User: The target is the HRDC domain of Drosophila melanogaster Exosome complex component 10 homolog.

Target sequence: DNRQLYALRGIFEWRDATARSEDESYGYVLPNHMMLQIAESLPREMQGILACCNPIPPLVRQQLHTLHQIVLKARDQPLVK

Starting binder: SREKMKEIRRRLEALEKFFPRVSPPIRTMYSIIKKFFNMLDTAEKVSEEDRRILIAALMEILRDLERTVEEALAAQ

Here is the predicted structure of the unmutated complex.
């Protein structure tokens, strides 16, 4: 649904910005398969984000609150068919 | 962006030909990418800016998947 698209956009932009600011590769910040799983599942709680990330990338652990806010904002989007 | 969406579709279809020869995690990644592609392709209320960003994301992920498939096939 559109909330999943919104989440993918937000997480992708966060990863891109983080990779640039930390001078790290996209894969180090958040591998693609983990990013897709988070966007698809739209976890309501931080624990759900952690479940998508095994092992958890260090920068995801460091910025878990930020990622959680991105997912919550996506969950709050009105559904559009 | 219509041209880019057609390119993504074509490249996804090309990857399906290799599915008997690739591992289940690669096939799972493909199915998730295709799901997001179909959502974007049928979406009516996505801004042009969001569409550009999402296309960039799908293209990056697709490029990575294509590289992974190529490497897996070369190892055989």

Expert: Every structure and outcome discussed here is a computational prediction, not a measurement.

User: The first trial changes binder Ile32 to Asp and Glu60 to Tyr. What happens?

Expert: Ile32 touches target Leu36, while Glu60 pairs with target Arg15 and meets Tyr26 and Asn32. The modelled interface holds steady, so the start remains the running best. Asp32 sits near the like-charged target Glu40, and Tyr60 keeps only Tyr26. A new salt bridge from binder Glu44 to target Lys81 may compensate.

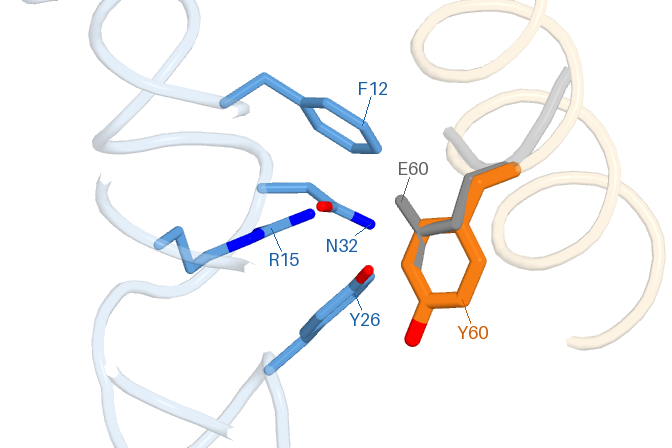
Glu60 to Tyr, with the old side chain gray, the new one orange, and target Arg15, Tyr26 and Asn32 blue. Throughout, dashed lines are the polar contacts of just the one model drawn; the text follows the consensus of the predictions, so the two can differ.

User: What about binder Phe36 to Gln with Ile61 to Trp?

Expert: Phe36 nestles among target Gln4, Leu8, Leu36, Ala39 and Glu40, and Ile61 against Asn32, Met35 and Leu36. The modelled interface deteriorates sharply. Gln36 retains only target Leu8, while Trp61 adds contacts. Lost aromatic packing is a plausible cause, though neither mutation is isolated.

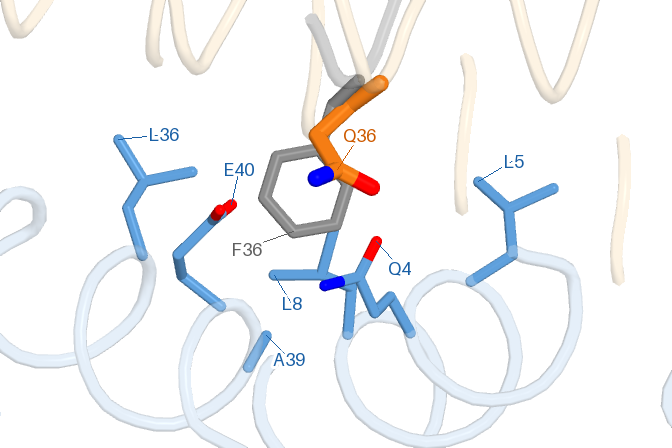
Phe36 to Gln beside target Leu8, Leu36 and Ala39.

User: And binder Met39 to Leu with Ile61 to Ala?

Expert: Met39 covers target Asp1, Gln4 and Leu5; Ile61 meets Asn32, Met35 and Leu36. The modelled interface is essentially unchanged. Leu39 keeps the same partners and Ala61 only target Leu36, suggesting that bulk at 61 is dispensable.

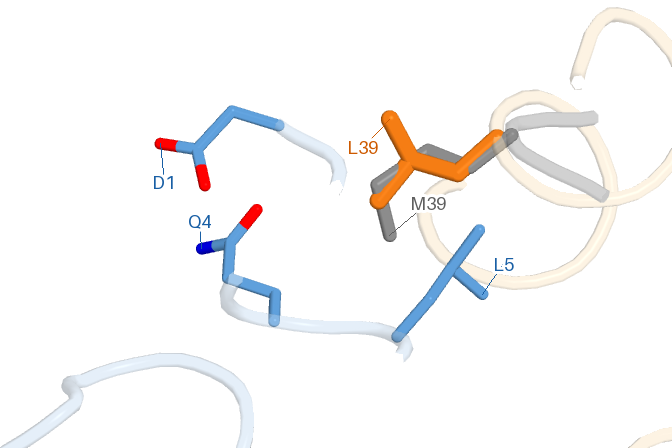
Met39 to Leu beside target Asp1, Gln4 and Leu5.

User: How do binder Leu40 to Tyr and Asp64 to Tyr fare?

Expert: Leu40 grazes target Leu5, and Asp64 hydrogen-bonds to target Asn32. Here the modelled interface deteriorates greatly. Tyr40 still grazes, Tyr64 trades the bond for packing, and binder Glu60 loses its bonds to target Arg15 and Asn32. Disrupting this polar network may be the cost.

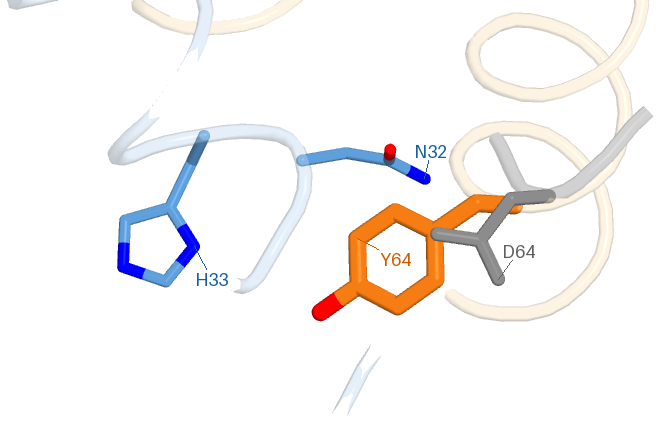
Asp64 to Tyr near target Asn32 and His33.

User: Binder Phe36 to Ser with Leu40 to Val?

Expert: Phe36 fills the patch around target Leu8 and Leu36, with Leu40 brushing target Leu5. The modelled interface deteriorates severely. Both replacements scarcely reach the target, probably leaving that nonpolar surface poorly covered.

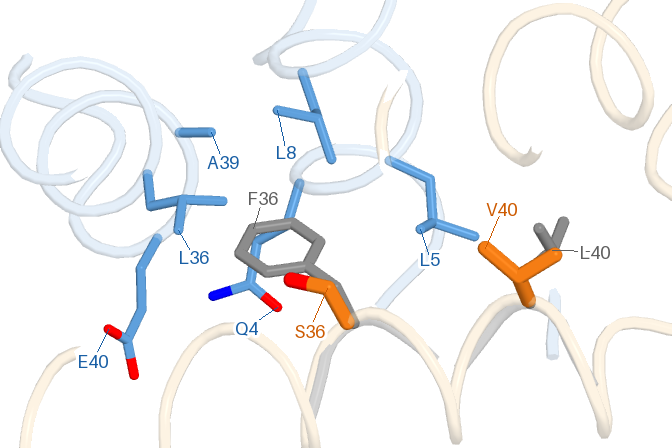
Phe36 to Ser and Leu40 to Val near target Leu5, Leu8 and Leu36.

User: What of binder Thr28 to His with Ile32 to Leu?

Expert: Thr28 has no stable partner, and Ile32 touches target Leu36. The modelled interface improves, and both mutations enter the running best. His28 skims target Gln37, while binder Leu32 and Lys35 gain packing against target Glu40. The pair may seat the second helix more snugly.

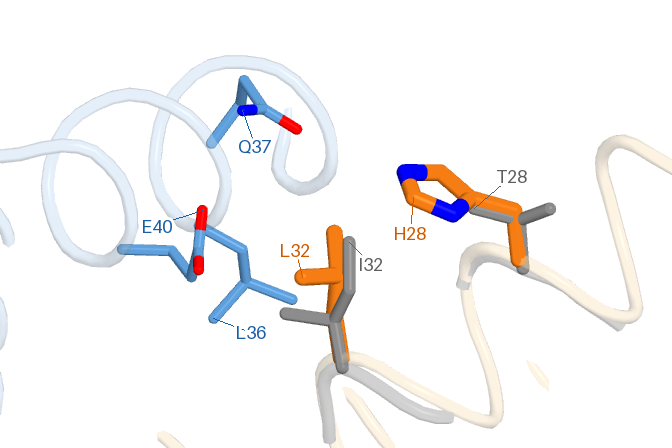
Ile32 to Leu and Thr28 to His beside target Leu36, Gln37 and Glu40.

User: And binder Asp50 to Ile?

Expert: Asp50 forms a salt bridge with target Arg9. The modelled interface stays level. Ile50 hardly reaches the arginine, so that bridge seems to contribute little.

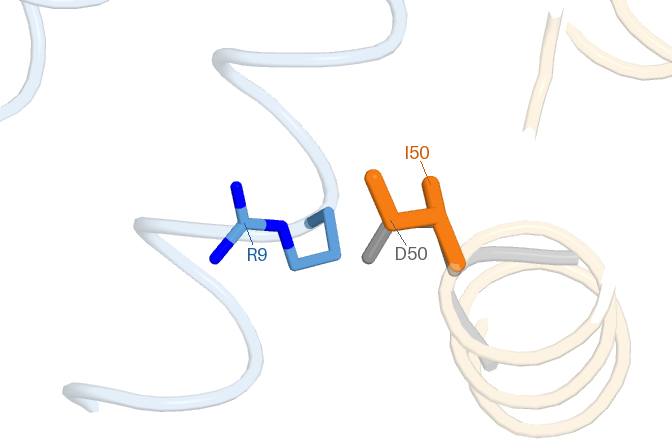
Asp50 to Ile beside target Arg9.

User: What follows from binder Phe18 to Lys with Glu60 to Gln?

Expert: Phe18 makes no lasting target contact; Glu60 meets target Arg15 and Tyr26. There is little change in the modelled interface. Gln60 hydrogen-bonds to target Arg15 and lies against Phe12 and Tyr26, perhaps offsetting the lost salt bridge.

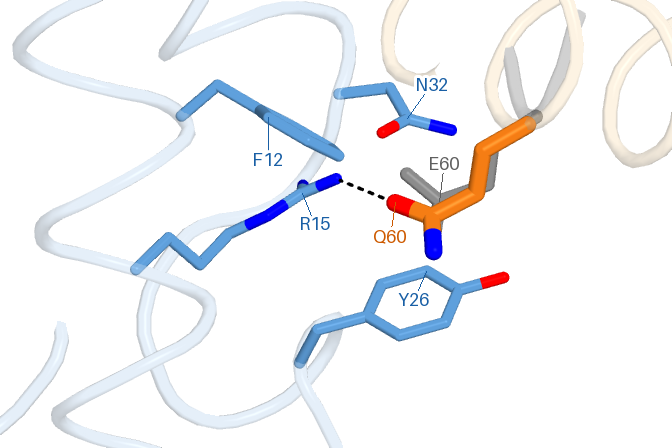
Glu60 to Gln among target Phe12, Arg15 and Tyr26.

User: Binder Phe36 to Ala with Met39 to Leu?

Expert: Phe36 spans target Leu8 and Leu36, and Met39 covers target Asp1, Gln4 and Leu5. The modelled interface deteriorates steeply. Leu39 preserves its contacts, whereas Ala36 is nearly out of reach, pointing to the missing ring as the likelier cause.

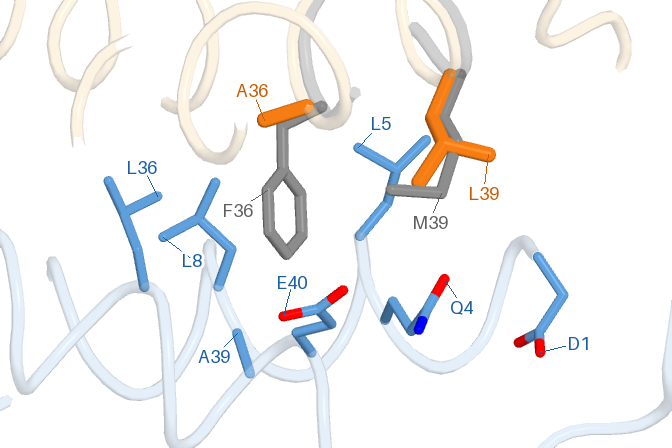
Phe36 to Ala and Met39 to Leu near target Gln4, Leu5, Leu8 and Leu36.

User: How about binder Lys45 to Asn with Glu60 to Asn?

Expert: Lys45, in a loop, touches target Val80; Glu60 meets target Arg15 and Tyr26. The modelled interface is much the same. Asn45 keeps its partner, and Asn60 hydrogen-bonds to target Arg15 and Asn32. A neutral polar group apparently suffices at 60.

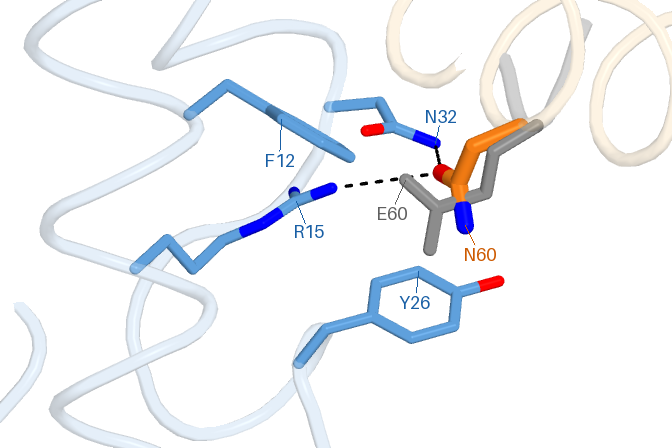
Glu60 to Asn among target Phe12, Arg15 and Asn32.

User: And binder Phe36 to Ala alone?

Expert: The ring contacts target Gln4, Leu8, Leu36, Ala39 and Glu40. Without it, the modelled interface deteriorates drastically. Ala36 merely brushes target Leu5 and Leu8, and binder Leu32 and Lys35 lose packing against target Glu40. The phenylalanine seems to anchor its neighbours too.

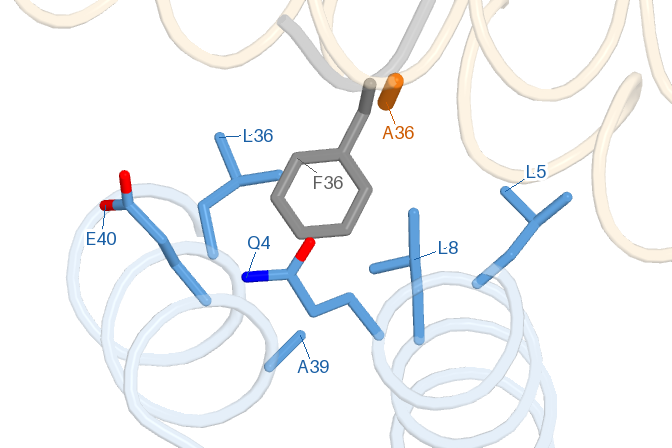
Phe36 to Ala beside target Leu5, Leu8, Leu36 and Glu40.

User: What does binder Ile53 to Asn do?

Expert: Ile53, on the third helix, rests against target Arg9, Phe12 and Glu13. The modelled interface deteriorates. Asn53 offers just a hydrogen bond to Glu13, probably a poor exchange for covering the ring and the charged residues' carbon stems.

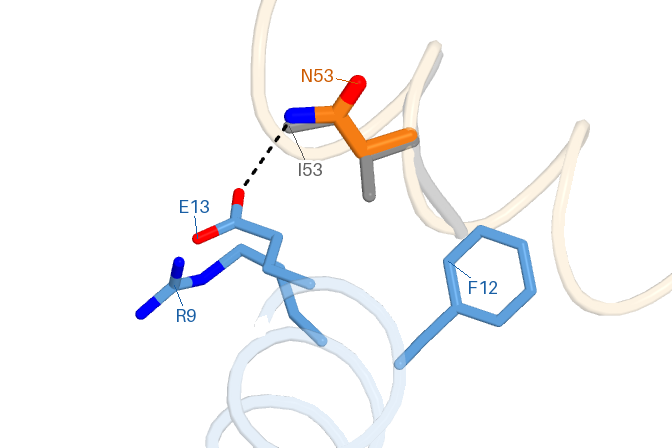
Ile53 to Asn near target Arg9, Phe12 and Glu13.

User: Binder Leu32 to Gln with Glu44 to Tyr?

Expert: Leu32 touches target Leu36 and Glu40, and Glu44 grazes target Lys81. The modelled interface holds its ground. Tyr44 has no regular partner, but Gln32 keeps target Leu36 and hydrogen-bonds to Gln37 and Glu40, which may replace the lost packing.

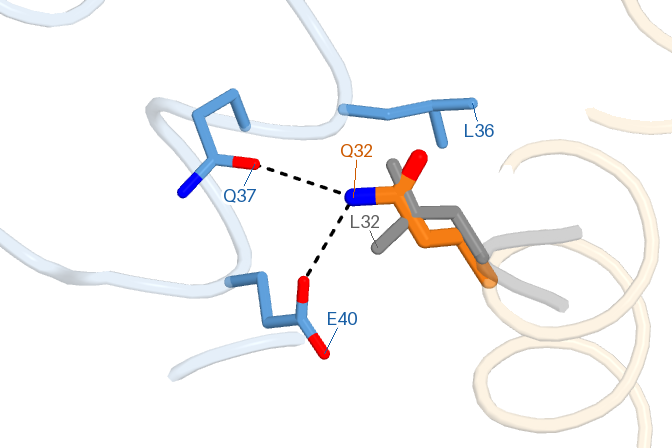
Leu32 to Gln beside target Leu36, Gln37 and Glu40.

User: What about binder Ile61 to Asn?

Expert: Ile61 lies against target Asn32, Met35 and Leu36. In this trial the modelled interface deteriorates. Asn61 loses Met35, and binder Met29 loses target Asn32, His33 and Leu36. Since alanine is tolerated in a paired trial, this wider disturbance may matter more than size.

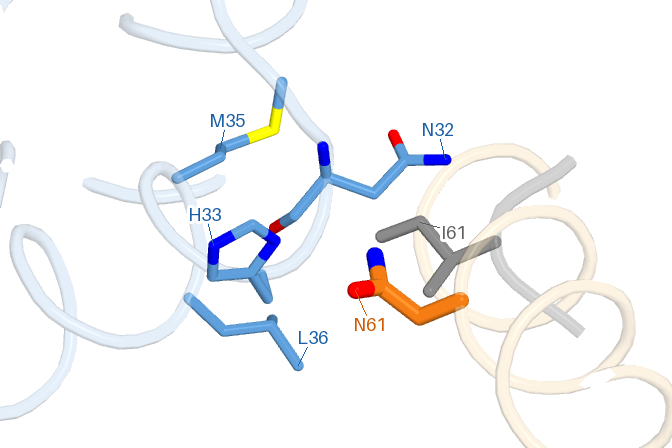
Ile61 to Asn near target Asn32, His33, Met35 and Leu36.

User: And binder Glu49 to Arg?

Expert: Glu49, on the third helix, has no consistent target contact. The modelled interface improves slightly, so Arg49 joins the running best. It forms a salt bridge with target Glu13, a gain perhaps tempered by repulsion from nearby target Arg9.

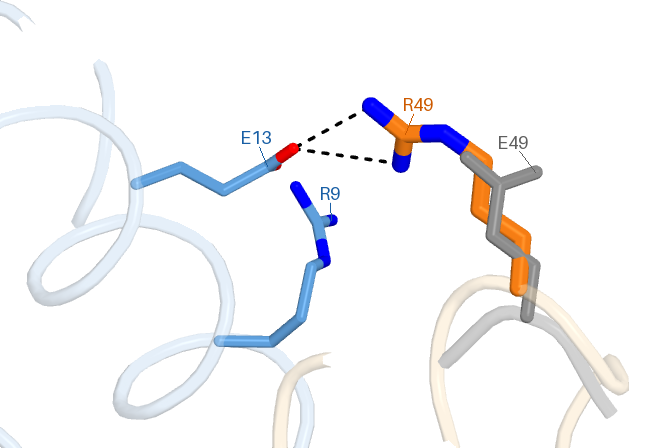
Glu49 to Arg beside target Arg9 and Glu13.

User: How do binder Met29 to Tyr and Glu70 to Lys fare?

Expert: Met29 touches target His33 and Leu36, while Glu70 has no stable partner. The modelled interface remains comparable. Tyr29 adds target Asn32 and Lys70 stays unengaged, but binder Glu60 loses its bonds to target Arg15 and Asn32, so the effects may cancel.

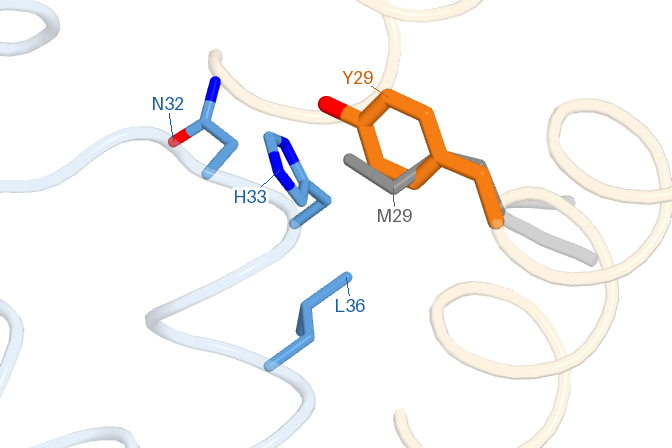
Met29 to Tyr near target Asn32, His33 and Leu36.

User: Binder Ile33 to Leu with Glu60 to Gln?

Expert: Ile33 skims target Leu36; Glu60 engages target Arg15, Tyr26 and Asn32. The modelled interface improves a little, and the running best takes both. Leu33 still only skims, Gln60 meets target Phe12, Arg15 and Tyr26, and binder Asp64 gains a hydrogen bond to Tyr26. These gains also appear in the earlier, neutral Gln60 trial, so contacts do not explain the difference.

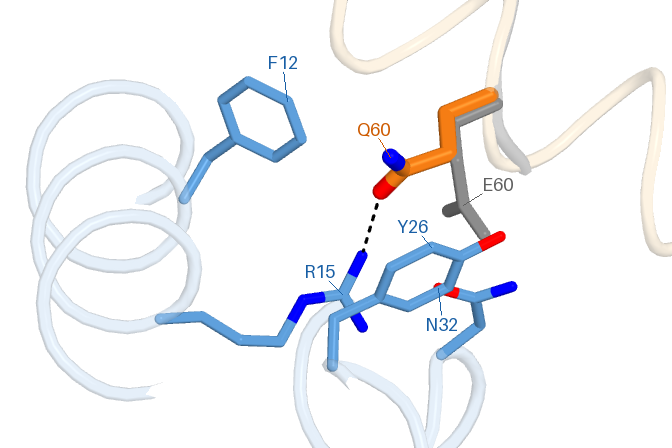
Glu60 to Gln among target Phe12, Arg15, Tyr26 and Asn32.

User: What of binder Phe36 to Leu?

Expert: Phe36 reaches from target Gln4 and Leu8 across to Leu36, Ala39 and Glu40. The modelled interface deteriorates heavily. The new leucine keeps only Gln4, suggesting that hydrophobicity is insufficient without the ring's size and shape.

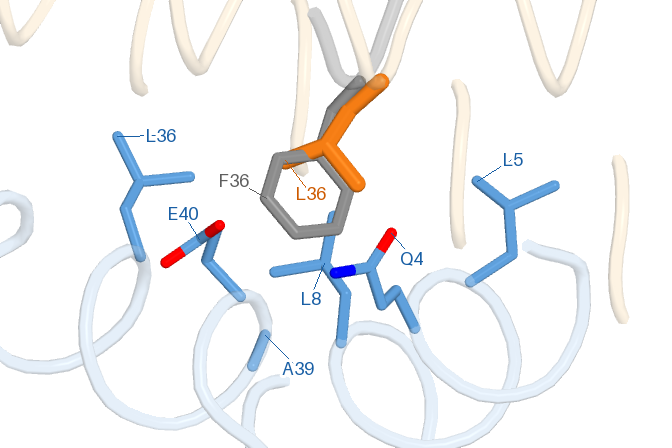
Phe36 to Leu beside target Gln4, Leu8 and Leu36.

User: And binder Arg49 to Lys with Ile61 to Ser?

Expert: Arg49 pairs with target Glu13 near Arg9, and Ile61 meets target Asn32, Met35 and Leu36. The modelled interface is about as good, and neither mutation is kept. Lys49 disengages, and Ser61 retains only Asn32. New contacts from binder His28 and Leu32 to target Gln37 may compensate.

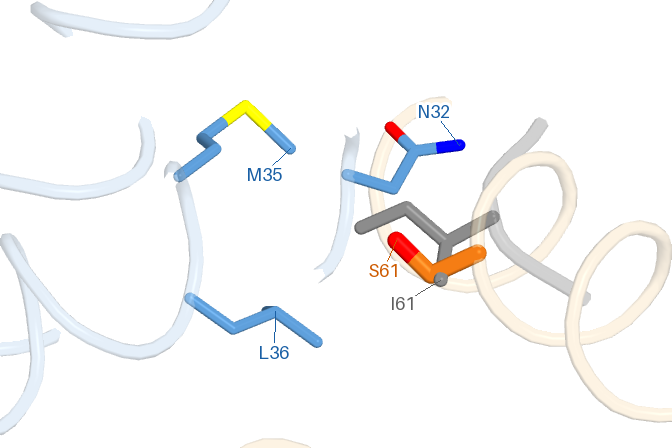
Ile61 to Ser near target Asn32, Met35 and Leu36.

User: Which design is best overall, and what does this target want?

Expert: The best carries Thr28 to His, Ile32 to Leu, Ile33 to Leu, Glu49 to Arg and Glu60 to Gln. Its modelled interface improves greatly over the start and is confidently predicted.

Final binder: SREKMKEIRRRLEALEKFFPRVSPPIRHMYSLLKKFFNMLDTAEKVSERDRRILIAALMQILRDLERTVEEALAAQ

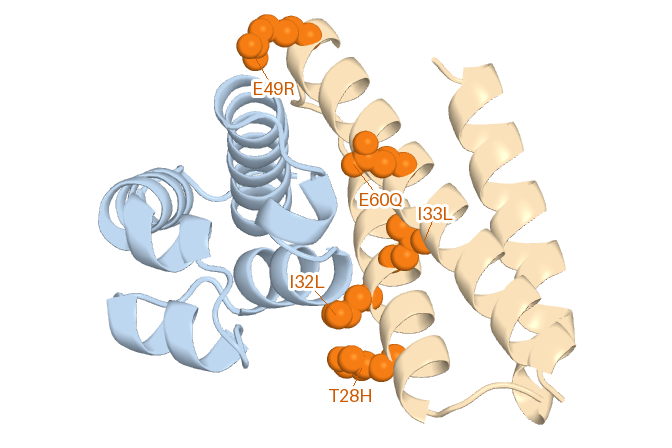
The final complex, with the target pale blue, the binder pale orange and mutated side chains as orange spheres.

Above all, the predictions favor binder Phe36 against target Leu8, Leu36 and Ala39. They also favor a nonpolar side chain at binder 53 beside target Phe12 and, mildly, arginine at 49 facing target Glu13. Binder His28 with Leu32 helps as a pair, as does Leu33 with Gln60 to a lesser degree. Binder positions 50 and 60 need no negative charge, and 61 tolerates alanine or serine in paired trials.

The predictions argue against shrinking binder Phe36, even to leucine, against asparagine at 53 or 61, and against placing tyrosines at 40 and 64 together.